# Editing a nanobody against CutA1

The target is the CutA1 divalent ion tolerance protein from Actinomycetes.

Target sequence: MCQVSDYVQVSTAAPSRDVAVELAQQAVGRRLAAGAQIVGPVTSVFWHLGEQGVGEEWQVLLYTTLARYPDLEACLHQAHPWTSPQVTAVPVVKGATGYLNWVSRTVDDA

Starting nanobody, numbered sequentially rather than by an antibody scheme: QVQLVESGGGLVQPGRSLRLSCAASGYTGEIYLMAWYRQAPGKQRELVASIYSSGVTAYADSVKGRFTISRDNGKNTVYLQMNSLKPEDTAVYYCNVNTEDYWGQGTQVTVSS

Backbone model:
Amino acid sequence: MCQVSDYVQVSTAAPSRDVAVELAQQAVGRRLAAGAQIVGPVTSVFWHLGEQGVGEEWQVLLYTTLARYPDLEACLHQAHPWTSPQVTAVPVVKGATGYLNWVSRTVDDA
Amino acid sequence: QVQLVESGGGLVQPGRSLRLSCAASGYTGEIYLMAWYRQAPGKQRELVASIYSSGVTAYADSVKGRFTISRDNGKNTVYLQMNSLKPEDTAVYYCNVNTEDYWGQGTQVTVSS
């Protein structure tokens, strides 16, 4: 039996730093995520139209509650220039109580 | 209901220019992102260019330097200036708002000698 975490780290990828910043600002500004970090550039290896490609992308890491995830996902889909972007969540297995409480207050204070 | 009306397409010779426009109406909420997609016969629809209300833009590699996207936030209208057109630019062009799964009729661009 697996326990479900109340907190998630959400990841999406952007084609440029400026787009990554736009996504982060939309998510954080609407209090759908408590904070975001942008990591990049990263090398991305992928399949596109049956061919393998290599490109440069920027990852956006977002922290929120499991309860807010559906709204965050919808926000990211609306703001993302791609029709099928990566939007994935991994559970926060453990975290410092003060930080996790801050996450809850920030996204619940909307 | 949302209506997207694309215009400005046509038949042109290689090396010429066209300017597409698209007006969005009936959208509830804020339009953060406007974009142009295109679909050639037998191919999947692909992103051409996008522009945020902030003015941040992104372009597909195949059109970078030749196409310029712009928008009029007051009219919810997006434009695509297409310079130095090539036969491979031949497609139906569609605009889109907020990456929603709603599409207009599109406007045909044909580049042929």

All structures and binding outcomes here are computed predictions, not measurements.

## 1. Y32F, S50R and N98S

The starting nanobody is the first template and receives Y32F, S50R and N98S. Its Y32 (CDR1) rests on target Q26, S50 (CDR2) grazes target P81, and N98 (CDR3) meets target Q78. Predicted affinity is far lower, with no reliable placement of the binder. A long, charged arginine may fit poorly beside P81, but the edits cannot be separated.

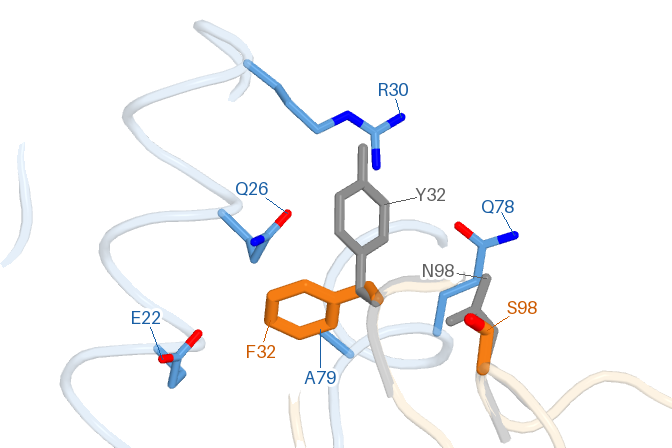
Y32F and N98S are overlaid on the template's pose, with old side chains gray, new ones orange and target residues, including Q26 and Q78, blue. The close-ups each come from a single predicted structure, whose polar contacts are dashed; a bond that most other predictions lack is treated as absent in the text.

## 2. Y52L, S54Y and T99P

Y52L, S54Y and T99P each replace a hydrogen-bonding residue. In CDR2, Y52 lies against target V19 and E22 and bonds to the A79 backbone, while S54 bonds to target E22. In CDR3, T99 bonds to the target's H80 backbone and touches T83. The variant has much lower predicted affinity and no dependable pose. Leucine and proline cannot donate side-chain hydrogen bonds, so lost polar contacts are a plausible cause.

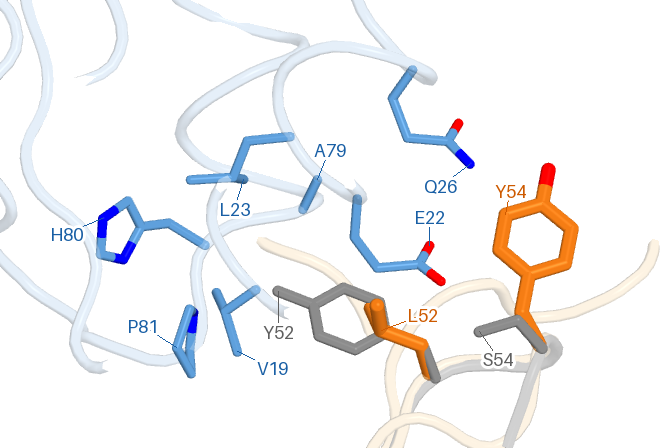
Y52L and S54Y are superimposed on the template's pose near target V19, E22 and A79.

## 3. S50W

S50W puts a large aromatic residue in CDR2, where serine only brushes target P81. Predicted affinity is higher, and the variant becomes the template.

W50 lies against target P15 and P81. Elsewhere, binder Y32 gains a hydrogen bond to target E22, and binder T99 to the target's Q78 backbone, while contacts with target T83 and L49 disappear. The indole probably fills space that serine leaves empty, offering a flat face that suits proline rings.

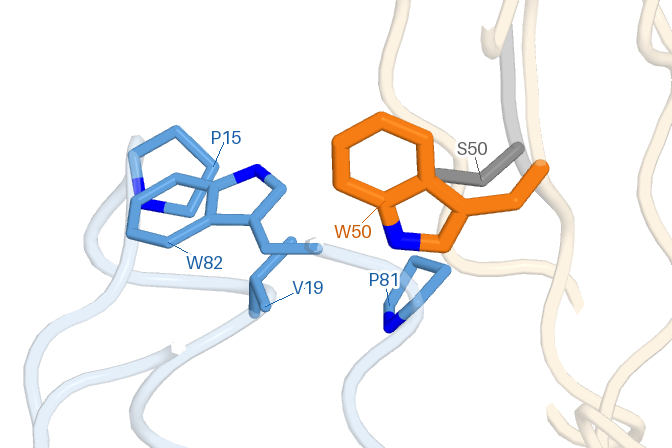
S50W is shown with target P15, V19, P81 and W82.

## 4. Y32F and L33F

Y32F and L33F alter neighbouring CDR1 residues. Y32 hydrogen-bonds to target E22 and touches Q26 and A79, while binder L33 sits against target A79 and P81. Predicted affinity falls sharply, and no convincing complex forms. A rigid ring at position 33 might crowd the target, although that edit is not tested alone.

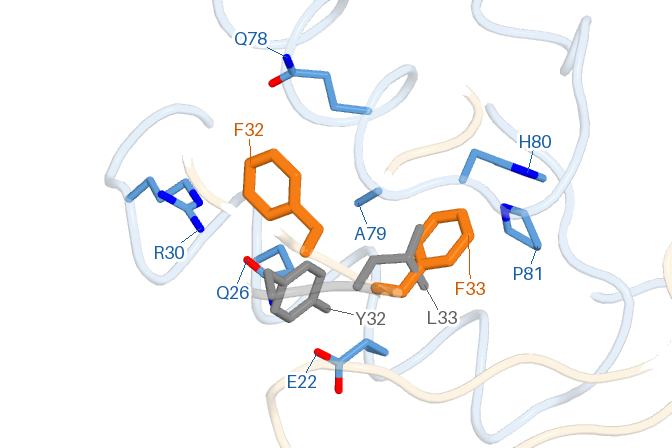
Y32F and L33F appear beside target E22, Q26, A79 and P81.

## 5. V56I and N98G

V56I enlarges a CDR2 residue touching target D18 and E22, and N98G removes a CDR3 side chain touching target Q78. The result is far lower predicted affinity, with the binder's position unresolved. Glycine may loosen CDR3, or isoleucine may be too large beside the target helix.

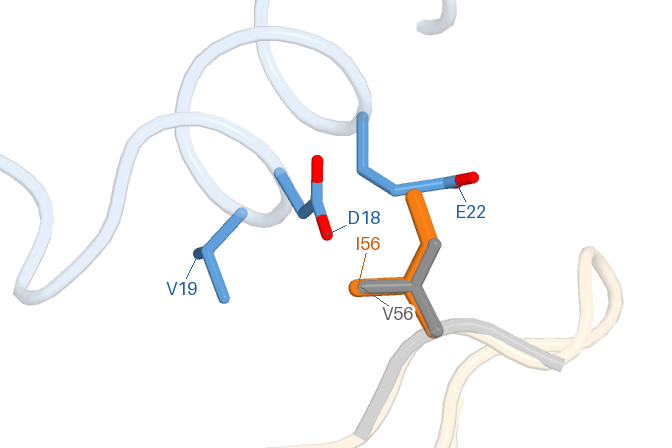
V56I is laid onto the template's pose beside target D18, V19 and E22.

## 6. L33V and V56S

L33V shortens the side chain facing target A79 and P81, and V56S makes the one facing target D18 and E22 smaller and polar. Predicted affinity is much lower, and no trustworthy pose emerges. Reduced packing, perhaps at position 56, could be responsible, but neither edit is isolated.

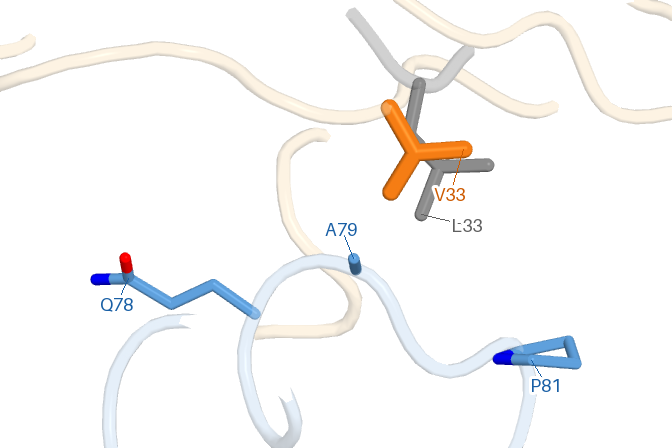
L33V is shown near target Q78, A79 and P81.

## 7. A58Y and T99K

This variant combines A58Y in CDR2 with T99K in CDR3. A58 scarcely reaches target V19, while T99 hydrogen-bonds to the target's Q78 backbone and touches P81. Predicted affinity is far higher, and both edits join W50 in the template.

Y58 lies against target P15, P81 and W82 and hydrogen-bonds to W82. K99 touches target Q78 and bonds to the backbone of H77, H80 and W82. Binder W50 adds contacts with target A79 and H80, and the binder's N98 backbone bonds to target Q78, while CDR1 loses packing against target A79 and P81.

Tyrosine probably extends the aromatic cover over the prolines, and lysine's amine suits the carbonyls exposed where a helix ends. Their separate contributions are unknown.

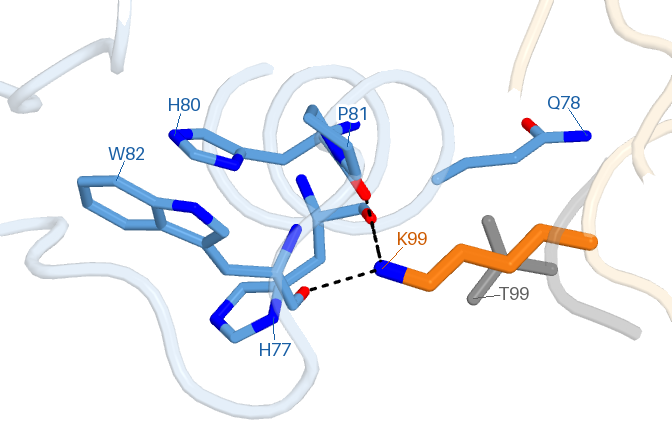
T99K is shown among target H77, Q78, H80 and W82.

## 8. Y32W, L33R and Y52F

Y32W, L33R and Y52F span CDR1 and CDR2. Y32 hydrogen-bonds to target E22 and touches Q26, L33 grazes target Q78 and A79, and Y52 contacts target V19, E22 and the A79 backbone. Predicted affinity drops steeply, leaving no credible pose. Phenylalanine lacks the hydroxyl that presumably bonds to A79, though added bulk and charge in CDR1 could also matter.

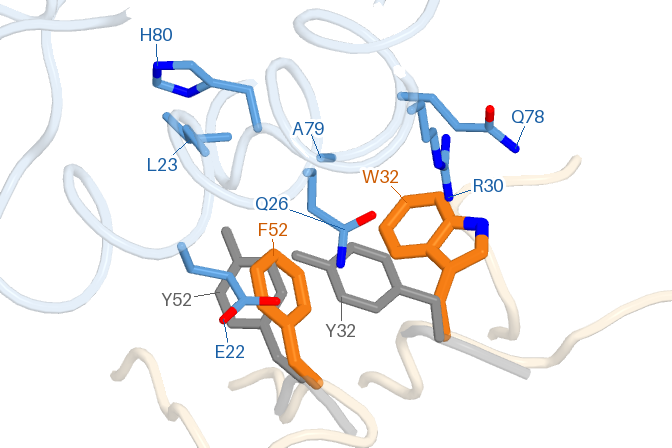
Y52F and Y32W appear with target E22, Q26 and A79.

## 9. Y52L

Y52L alone replaces the tyrosine that rests on target V19 and E22 and bonds to the A79 backbone. Predicted affinity is far lower, and the binder cannot be placed reliably. The likely reason is that a short, branched leucine cannot bridge the target's two helices as the ring and hydroxyl do.

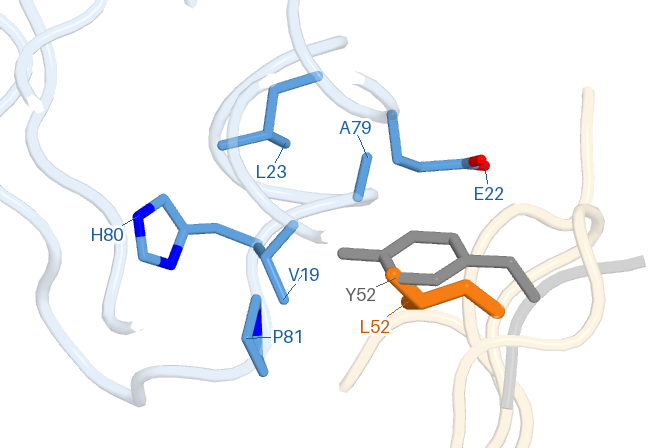
Y52L is shown beside target V19, E22, L23 and A79.

## 10. Y52M and Y58H

Y52M replaces the tyrosine spanning target V19, E22 and A79, and Y58H the one covering target P15, P81 and W82. This pair gives lower predicted affinity and is not kept.

M52 touches target V19, E22 and L23 without bonding to A79, and H58 makes no lasting contact. Binder Y27 gains a hydrogen bond to target Q78, and binder E30 a salt bridge to target R30. Binder Y32, L47 and W50 lose their respective links to target E22, P81 and A79. Flexible methionine seems to preserve some packing, but the new contacts apparently do not replace those of the tyrosines.

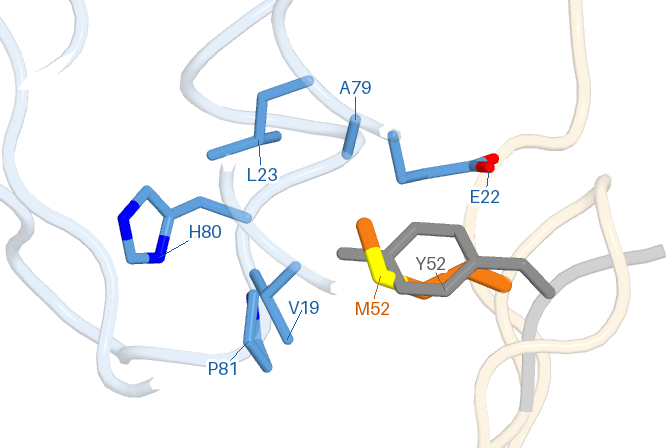
Y52M appears with target V19, E22, L23 and A79.

## 11. Y32S and K99Y

Y32S shrinks the residue contacting target E22 and Q26, and K99Y replaces the lysine bonded to the backbone of target H77, H80 and W82. Much lower predicted affinity follows, without a dependable complex. Tyrosine probably cannot reproduce the bonds of lysine's compact amine, although Y32S may contribute.

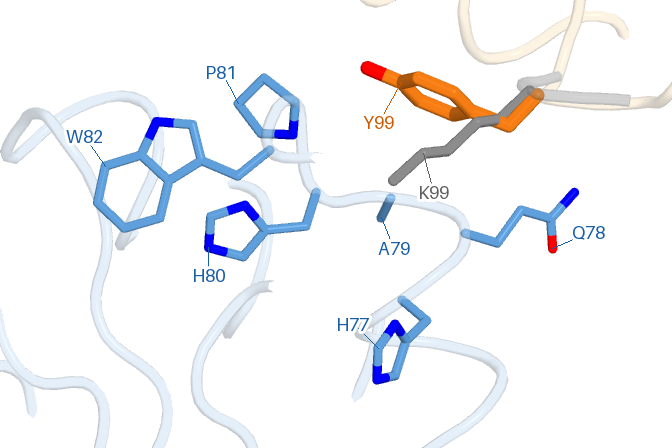
K99Y is overlaid on the template's pose near target H77, H80 and W82.

## 12. Y52K, S54R and E100N

Y52K, S54R and E100N each make the binder more positive. Y52 contacts target V19, E22 and A79, S54 bonds to target E22, and E100 in CDR3 just reaches target Q78. Predicted affinity is far lower, and the pose is uncertain. Opposite charge near the acidic E22 apparently cannot substitute for the original shape and hydrogen bonds.

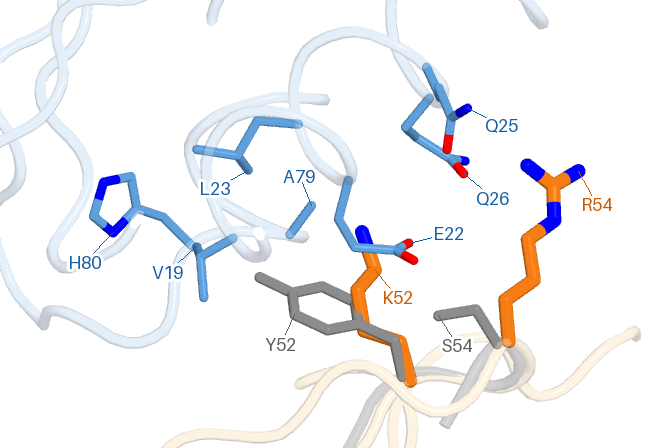
Y52K and S54R are superimposed on the template's pose beside target V19, E22 and A79.

## 13. Y32F and K99L

Y32F removes the hydroxyl directed at target E22, and K99L the amine directed at the backbone of target H77, H80 and W82. The variant yields no reliable pose and much lower predicted affinity. Leucine's side chain cannot bond to carbonyls, a reasonable explanation that this pairing does not isolate.

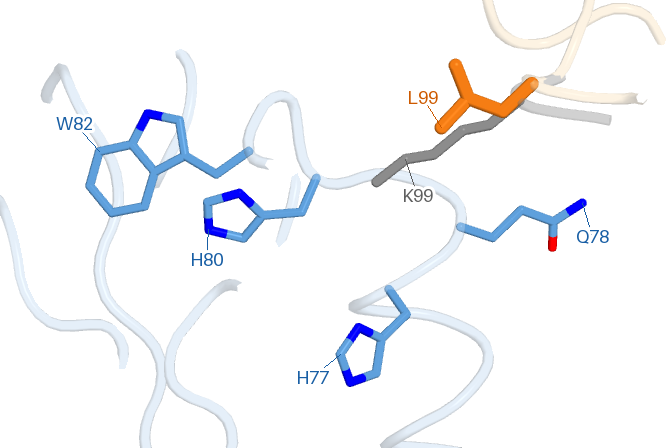
K99L is shown with target H77, Q78, H80 and W82.

## 14. Y32F, Y52R and Y58H

Y32F, Y52R and Y58H all replace interface tyrosines. Y32 contacts target E22 and Q26, Y52 spans target V19, E22 and A79, and Y58 covers target P15, P81 and W82. Predicted affinity is far below the template's, with no settled binding mode. Disrupted aromatic packing in CDR2 is a likely contributor.

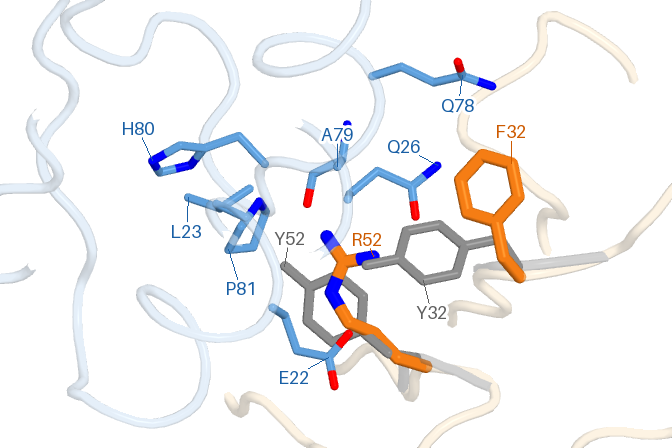
Y52R and Y32F are laid onto the template's pose near target E22, Q26 and A79.

## 15. W50M, V56Y and K99L

The edits are W50M, V56Y and K99L. W50 lies against target A79, H80 and P81, V56 against target D18, V19 and E22, and K99 bonds to the target backbone around H80. Predicted affinity is much lower, and no convincing interface remains. Loss of the indole, loss of the amine or crowding at position 56 could each account for this.

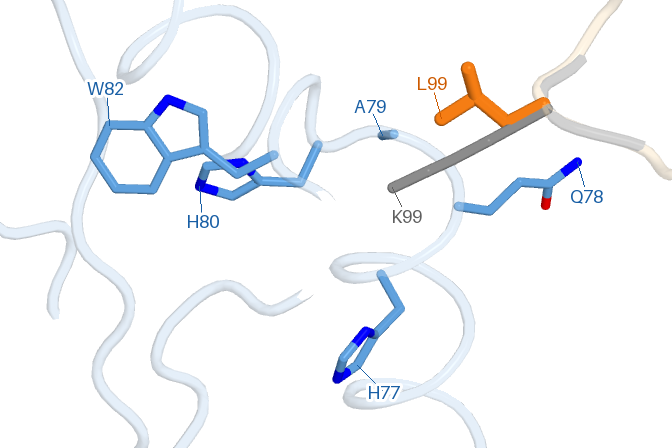
K99L is overlaid on the template's pose among target H77, H80 and W82.

## 16. Y32L

Y32L alone replaces the CDR1 tyrosine that hydrogen-bonds to target E22 and rests on Q26. Predicted affinity is essentially unchanged, and the template stays as it is. L32 only brushes target Q26 and R30, so the ring and its hydrogen bond appear dispensable. This suggests that earlier losses involving position 32 may owe more to the accompanying edits.

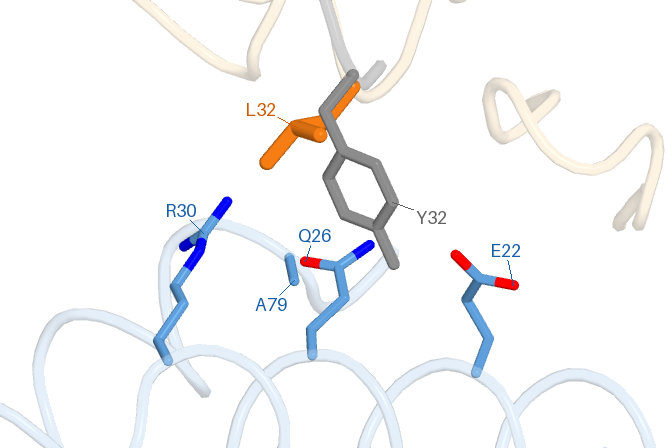
Y32L appears beside target E22, Q26, R30 and A79.

## 17. Y58L and K99R

Y58L replaces the ring over target P15, P81 and W82, and K99R changes the positive group bonded to the backbone of target H77, H80 and W82. Together they leave predicted affinity far lower.

L58 still touches target P15 and P81 but loses W82. R99 touches target Q78 and bonds to H80 and W82, but no longer to H77. Binder Y52 gains packing against target A79, while binder L47 loses target P81 and binder N98 its bond to target Q78. Hydrophobicity and charge alone seem insufficient, with exact geometry mattering at one or both positions.

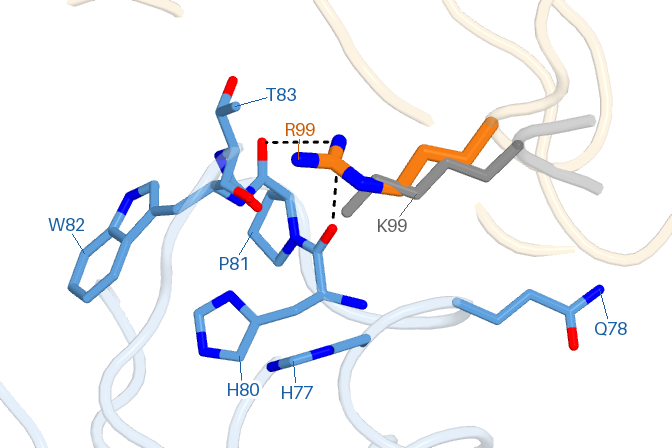
K99R is shown among target H77, Q78, H80 and W82.

## 18. G29D, Y32L and L33A

G29D, Y32L and L33A all lie in CDR1. G29 has no consistent target contact, Y32 contacts target E22 and Q26, and L33 grazes target Q78 and A79. Predicted affinity is higher, and all three edits are kept.

L32 now rests against target Q26 and A79, while binder D29 and A33 make no stable contact. The contacts do not clearly explain the gain. Because Y32L alone is neutral, the other edits probably contribute, perhaps by letting the loop settle closer.

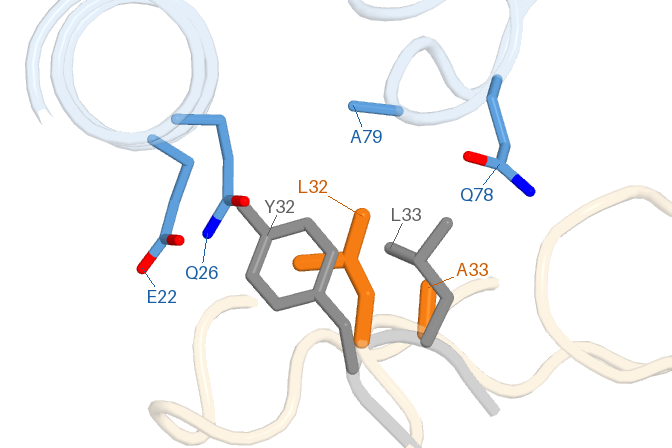
Y32L and L33A appear with target E22, Q26, Q78 and A79.

## The final design and what the target favors

Variant 18 is the best overall, carrying G29D, Y32L, L33A, S50W, A58Y and T99K. Its predicted affinity is far higher than the starting nanobody's, and its interface is modelled with confidence.

Final sequence: QVQLVESGGGLVQPGRSLRLSCAASGYTDEILAMAWYRQAPGKQRELVAWIYSSGVTYYADSVKGRFTISRDNGKNTVYLQMNSLKPEDTAVYYCNVNKEDYWGQGTQVTVSS

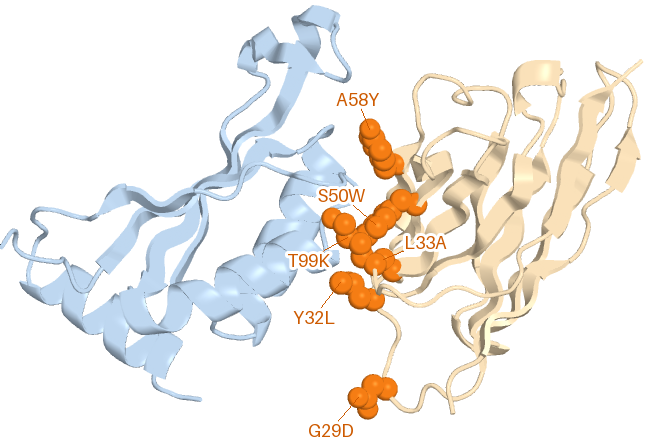
The final complex shows the target in pale blue and the binder in pale orange, with side chains that differ from the start as orange spheres.

The predictions favor an aromatic CDR2: W50 against target A79, H80 and P81, Y58 against target P15, P81 and W82, and Y52 bridging target V19 and E22 to the A79 backbone. Beside these, the binder retains a small polar S54 and a compact hydrophobic V56 at target E22, with framework L47 against target P81. In CDR3, the predictions favor lysine at 99 to engage the backbone of target H77, H80 and W82, alongside binder N98 at target Q78. CDR1 accepts smaller side chains, with leucine at 32 and alanine at 33.

The clearest edit to avoid is Y52L, which sharply lowers predicted affinity by itself. Evidence from combined edits also argues against other replacements of Y52, against changing S54, V56, Y58, N98 or K99, even conservatively, and against adding positive charge to CDR2.